Mutational analysis of an antibody Fv against a DUF4279 protein

The target is a DUF4279 domain-containing protein from unclassified Acidobacteriota, or possibly one domain of it. Its site combines a basic loop region, two adjacent strand glutamates, and a helical surface with its flanking loops.

Target sequence: MSCVLRAIGTSFDVDAFLKDSELKADPAFHRGEPKLPGRSEGPKRAASGFNVGVGEADSDDLAAQIRDATEFLNEHEDELRRLASFPGVEEVCLDFVIRRQDVAAQSDLFPADLLWRAGALDIDLVVTHVTIAEEVH

Starting Fv: VH: EVQLQESGPSLVKPSQTLSLTCSVTGVSIDDGYWNWIRKFPGNKFEYMGYIYLNGATIYNPSLKSRISFTRDTSKNQFYLKLNSVTTEDTATYYCAIGWLSIWGAGTTVTVSS VL: DVVMTQSPVSLPVSLGDQASISCRSSQSLDRGLVPPKLHWFLQKPGQSPKLLIYKVSLRASGVPDRFSGSGSGTDFTFKISRVEAEDLGVYFCFQETFYPSTFGGGTKLEIK

Predicted structure:
């Protein structure tokens, strides 16, 4: 459960993008394919896209997730610019995973440096709050 | 093949709530994001907002006090409710997927006594 | 809200002419490193809008190369190099760089 970069688009040729990409998608998915592997009658993907892990930090270490994401944006700036201009890409986001704490108020800091870098690349920030029993796929 | 189809009343009285349905085939509405747009007489479009893949909703601030979106993933439908309508809400209402790459056919709603 | 102003409101042409439509935003749509989310649609009578150009200059799937887009900052242009009868209708620009997303007022492309 670490931060991921996700790209999606209803007309995104994800395979064409990934063919020459330094990004290691896990997994790529395609519009119209079953959301549940091996089930042809189940719900179908509404968009094509991919996820790629930006680091190894987990839900207990948001500060490390933020450092990993910031470094990822710096290291892959050219590739992310290619992604943003690639035919059919509709959304690119960083999805951070935050464990909900049993407290009256929980504050989590996102530094201005990350916000500037993500904004310059038109990358949204998504925050996914999980509980102890949360499963991710 | 992805298809979207709007349905609902063609005539609504002032002060009532307008309720519209977008029926989706070919893909699941719990993936991607799903928009409502309306076109007024005179070729003026207004973006109304969307439902994100996790069910979160984002509304145009001009409509925020009157509008709500919901969905039923088991029926693969998403819905628009617009409260307290006036004649100025007379428009053709469209649903669309993503960044408006595929649109429904539109349904015309007249608000009149 | 970001106001999108299109000109002209009506553009009469002869078939085979070049057509040019302007869209101006009330504030810069620049994002720094990537193209802004500025799109162009065509709506023909009795039809739903069709996406032609997205992110300033990228043609949507199946859109002929006689259609093009350009611009930056506050000024954006849509062009048809050689107008055909199937191109007639109302063209709209649309921005989603700033929330709420907003449309231009439309430009009707019609025969002289």
């Amino acid at each position: 459960m670490s931060c991921v970069l996700r790209a999606i688009g209803t007309s995104f040729d994800v395979d064409a993008f990934l063919k020459d990409s330094e990004l290691k998608a896990d997994p790529a998915f395609h519009r119209g394919e079953p959301k549940l592997p091996g089930r042809s009658e189940g719900p179908k993907r509404a968009a094509s896209g991919f996820n790629v892990g930006v680091g190894e930090a987990d839900s207990d270490d948001l500060a490390a997730q933020i450092r990993d994401a910031t470094e990822f944006l710096n290291e892959h700036e050219d590739e992310l610019r290619r992604l943003a201009s690639f035919p059919g890409v509709e959304e690119v986001c960083l999805d951070f995973v935050i464990r909900r704490q049993d407290v009256a108020a929980q504050s989590d800091l996102f530094p201005a440096d990350l916000l500037w870098r993500a904004g310059a690349l038109d990358i949204d920030l998504v925050v996914t709050h999980v509980t102890i029993a949360e499963e991710v796929h | 093949e992805v298809q979207l189809q709007e349905s609902g009343p063609s005539l609504v009285k002032p002060s009532q709530t307008l309720s519209l349905t977008c029926s989706v085939t070919g893909v699941s509405i719990d993936d991607g994001y799903w928009n409502w747009i309306r076109k007024f007489p005179g070729n003026k479009f207004e973006y109304m907002g969307y439902i994100y893949l996790n069910g979160a909703t984002i509304y145009n601030p001009s409509l925020k006090s009157r509008i709500s979106f919901t969905r039923d993933t088991s029926k693969n439908q998403f819905y628009l409710k617009l409260n307290s309508v006036t004649t100025e809400d007379t428009a053709t209402y469209y649903c669309a997927i993503g960044w408006l790459s595929i649109w429904g056919a539109g349904t015309t709603v007249t608000v009149s006594s | 809200d970001v106001v999108m102003t299109q000109s002209p409101v009506s553009l009469p042409v002869s078939l085979g002419d070049q057509a040019s439509i302007s869209c101006r935003s009330s504030q810069s749509l620049d994002r720094g490193l990537v193209p802004p989310k500025l799109h162009w649609f065509l709506q023909k009578p009795g039809q739903s809008p069709k996406l032609l150009i997205y992110k300033v200059s990228l043609r949507a799937s199946g859109v002929p190369d006689r259609f093009s887009g350009s611009g930056s900052g506050t000024d954006f242009t849509f062009k048809i190099s050689r107008v055909e009868a199937e191109d007639l209708g109302v063209y709209f620009c649309f921005q989603e760089t700033f929330y709420p997303s907003t449309f231009g007022g439309g430009t009707k492309l019609e025969i002289k």

Numbering is sequential along each chain and follows no antibody scheme. Binder residues carry the prefix VH or VL, and unprefixed residues belong to the target. Each variant is built on and compared with the template, the best design so far. All structures and outcomes are model predictions, which experiments might not reproduce.

1. As a result of VH G26->F, VH Y33->R and VH S101->T, predicted affinity increases. In CDR-H3, the serine hydrogen-bonds to T10, whereas threonine, with its extra methyl group, rests against T10 and bonds to E90. The two CDR-H1 positions make only glancing contacts before and after. No mutation can be credited alone, and all three enter the template.

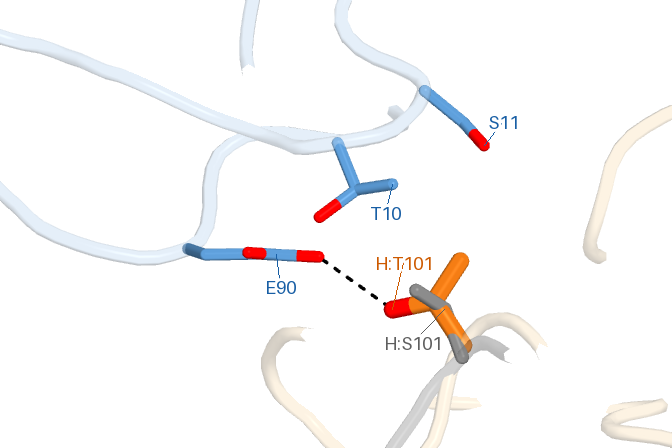
VH S101->T beside T10, S11 and E90, with the old side chain gray, the new one orange and target residues blue. Only one of the repeated predictions is pictured each time, with dashes for its possible hydrogen bonds; the discussion ignores those that don't recur across predictions.

2. If VH T101->L and VL G32->V were made, predicted binding would probably be unchanged. Leucine keeps the T10 contact but has no hydroxyl for E90, while the CDR-L1 valine settles against A120. Loss and gain may offset each other, and the template stands.

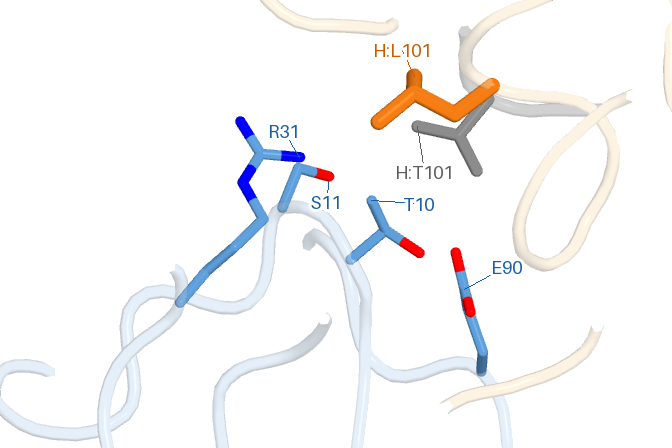
VH T101->L with T10, S11, R31 and E90.

3. Relative to the template, the variant with VH D30->G, VH G32->R and VL L58->D is predicted to bind worse. The CDR-H1 arginine forms salt bridges with E90 and E91, but the neighbouring mutation to glycine removes the bridge to K35. In CDR-L2, contact shifts from S85 to P87. The new ion pairs apparently fail to repay the lost contacts or the cost of burying charge.

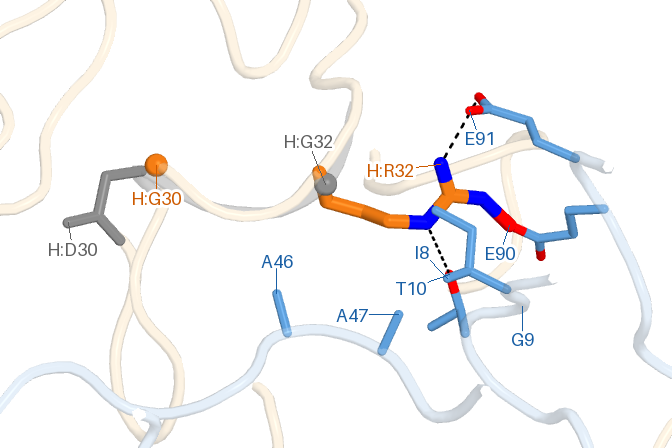
VH G32->R and VH D30->G with I8, T10, A46, A47, E90 and E91.

4. The VH D31->G, VL K37->R variant is no different from the template in modelled binding. Glycine gives up CDR-H1 contacts with K35 and R45 and a hydrogen bond to the A46 backbone. The CDR-L1 arginine bridges both D122 and D124, where lysine reaches only D122, which may compensate. Neither mutation is kept.

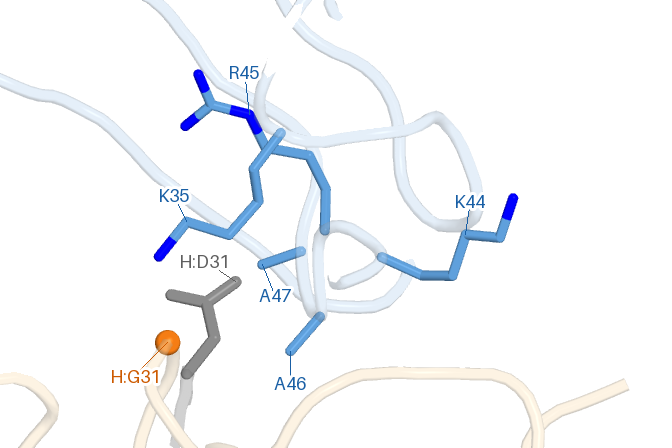
VH D31->G with K35, R45 and A46.

5. Computationally, the binder carrying VH W99->D binds more favorably than the template, and replaces it. The CDR-H3 tryptophan bonds to the backbone of E90, whereas aspartate bonds to E90 through its own backbone, despite their like charges. VH R33 gains a salt bridge with E91, and VL K37 leaves D122 for the E90 backbone. Removing the bulky ring plausibly lets these neighbours engage the strand.

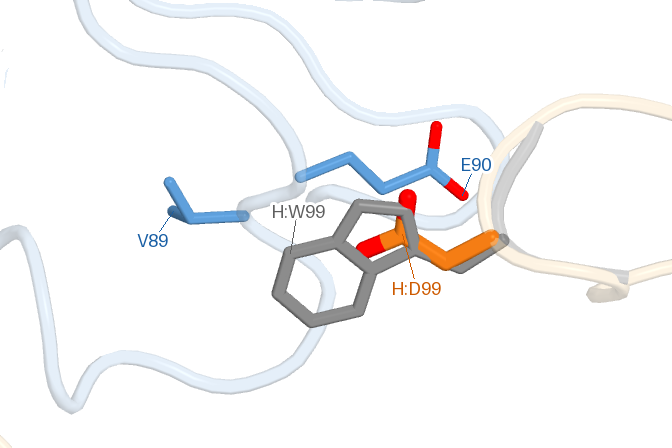
VH W99->D with V89 and E90.

6. Against the target, the VH D31->F, VH D99->Y variant is predicted to perform worse than the template. Phenylalanine forfeits the aspartate's salt bridge with K35 and its bond to the A46 backbone, and merely grazes the loop. Tyrosine contacts E90 much as tryptophan does, and VL K37 returns to D122. Either aromatic residue could be responsible.

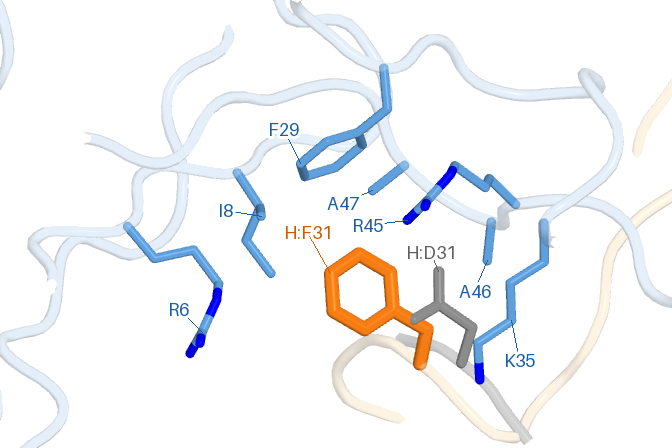
VH D31->F with K35, R45, A46 and A47.

7. As a result of VL D30->L and VL Y54->G, computed affinity rises, and both mutations join the template. VL position 30, in CDR-L1, has no persistent target contact with either residue. Removing the framework tyrosine sacrifices packing against P87 and G88 and a bond to the G88 backbone. The contacts do not explain this gain.

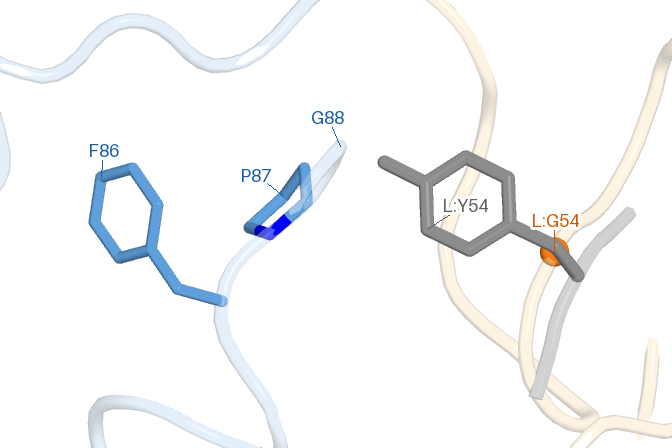
VL Y54->G with F86, P87 and G88.

8. If VH S28->F, VL K37->S and VL L58->F were made, binding would be expected to suffer severely. In CDR-H1, phenylalanine preserves the main-chain pairing with K44 but lacks the hydroxyl for a second bond to that backbone. The short VL S37 no longer reaches E90, while VL F58 touches S85 and P87 as leucine does. The two lost hydrogen bonds are plausible causes.

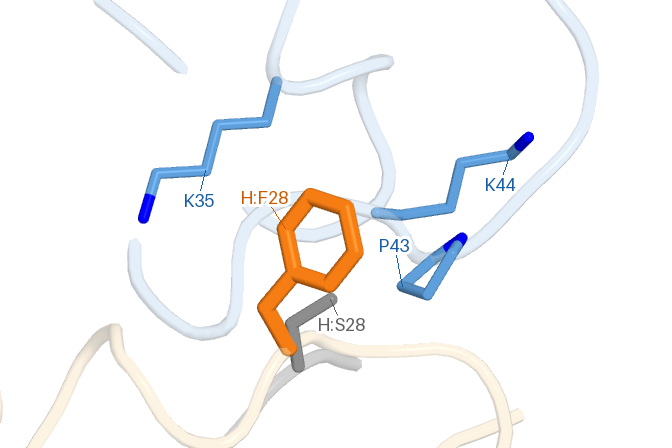
VH S28->F with K35, P43 and K44.

9. Relative to the template, VH D99->S is predicted to bind about the same, and is not adopted. Serine stays against E90, shedding both the backbone hydrogen bond and the charge repulsion. This suggests that aspartate's advantage over tryptophan lies in its size more than its charge.

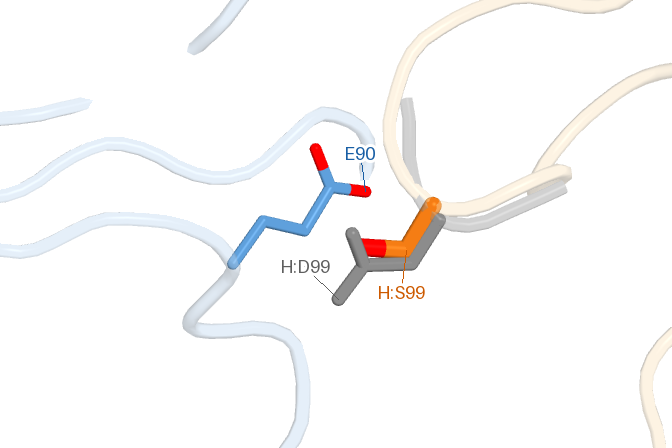
VH D99->S with E90.

10. The VL R59->L variant matches the template in predicted binding and is not retained. Both side chains only brush P87 from CDR-L2, so charge seems to matter little at this peripheral position.

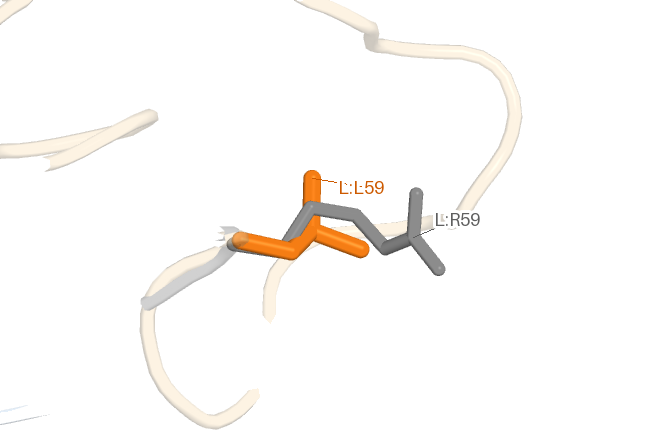
VL R59->L, with no target residue near enough to draw.

11. Computationally, the binder carrying VH W34->K, VH G98->L and VL V34->T compares very unfavorably with the template. Lysine loses a marginal contact with A46, and leucine adds CDR-H3 bulk against I8 and T10. In CDR-L1, threonine keeps valine's contacts with A84 and L121 but not R81 or D122. VH V2 and VH V27 also leave R31, suggesting a wider disturbance that cannot be assigned to one mutation.

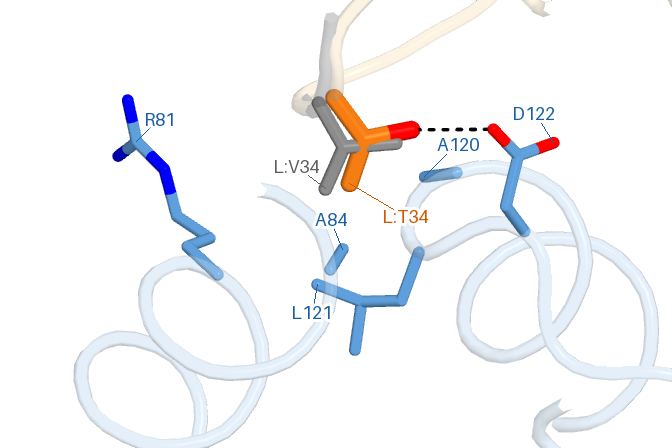
VL V34->T with R81, A84, L121 and D122.

12. Against the target, the VH S28->Q, VL V34->W variant performs far worse than the template in the model. Glutamine, like phenylalanine, loses serine's second bond to K44. Tryptophan abandons valine's seat among R81, A84, L121 and D122 and only skims S85, presumably because it is too large. Both losses may contribute.

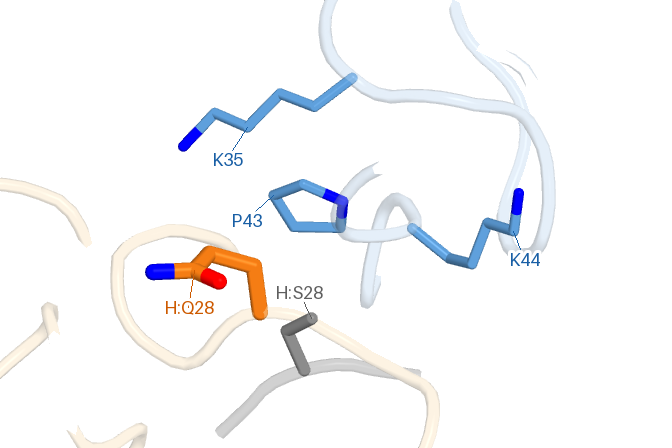
VH S28->Q with K35, P43 and K44.

13. As a result of VH G98->R and VH T101->I, predicted affinity falls sharply. Arginine bridges E90 and E91 where glycine makes little contact, while isoleucine keeps T10 but loses the E90 bond. Because variant 2 tolerates that loss, crowding by arginine is the likelier, though unproven, cause. Consistent with this, VH S28 loosens its hold on K44.

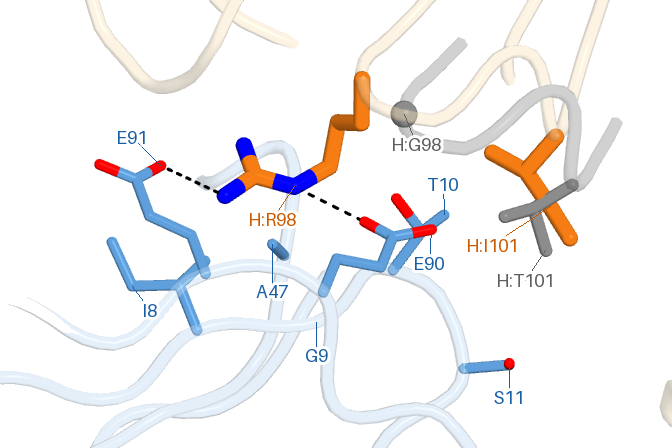
VH G98->R and VH T101->I with T10, A47, E90 and E91.

14. If VH I102->V and VL K55->L were made, modelled binding would be greatly compromised. The shorter valine withdraws from T10, and the adjacent VH T101 loses both T10 and E90. In CDR-L2, leucine lies against S85 but cannot replace lysine's hydrogen bonds to the A84 and V89 backbones. The two effects are not separated, and the template stands.

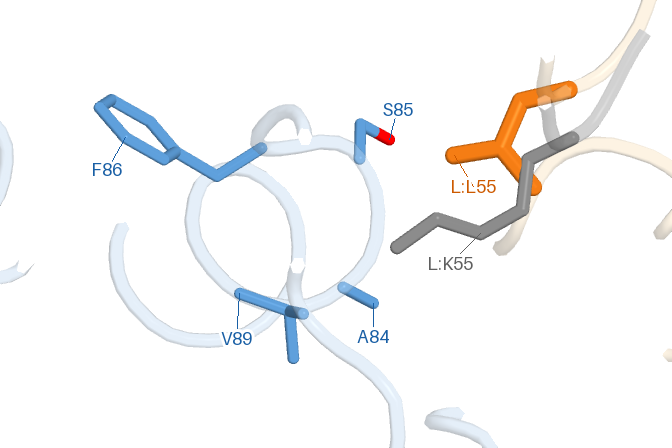
VL K55->L with A84, S85, F86 and V89.

The best design is variant 7, which carries VH G26->F, VH Y33->R, VH W99->D, VH S101->T, VL D30->L and VL Y54->G. It is predicted to bind far better than the starting Fv, with a confidently modelled interface.

Final Fv: VH: EVQLQESGPSLVKPSQTLSLTCSVTFVSIDDGRWNWIRKFPGNKFEYMGYIYLNGATIYNPSLKSRISFTRDTSKNQFYLKLNSVTTEDTATYYCAIGDLTIWGAGTTVTVSS VL: DVVMTQSPVSLPVSLGDQASISCRSSQSLLRGLVPPKLHWFLQKPGQSPKLLIGKVSLRASGVPDRFSGSGSGTDFTFKISRVEAEDLGVYFCFQETFYPSTFGGGTKLEIK

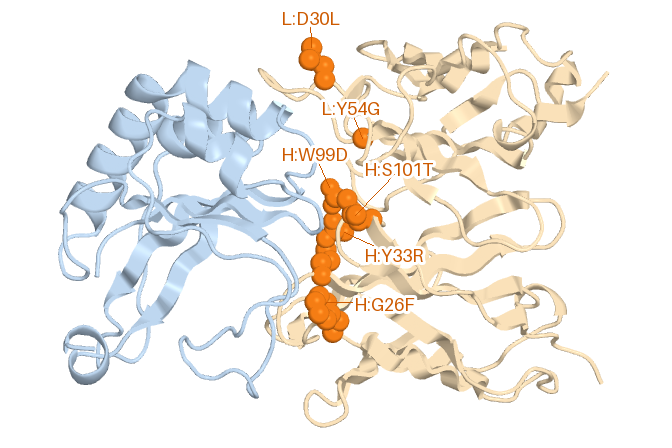
The final complex, with the target pale blue, the binder pale orange and side chains that differ from the start as orange spheres.

At the basic loops, the predictions favor short polar side chains: VH S28 for the K44 backbone, and VH D30 and VH D31 near K35, although the latter aspartate is dispensable in one combination. Around T10 and E90, they favor glycine at VH 98, a small polar residue at VH 99, and packing from VH T101 and VH I102. On the helical surface, the preferred designs keep the aliphatic VL L33, which is never varied, the compact VL V34, and VL K55 as a donor to backbone carbonyls.

The predictions disfavor aromatic residues at VH 99. With less certainty, since the mutations come in groups, they also disfavor bulk at VH 28, VH 31 and VH 98, a large or polar residue at VL 34, and arginine at VH 32 or VH 98, even though it forms salt bridges with both E90 and E91.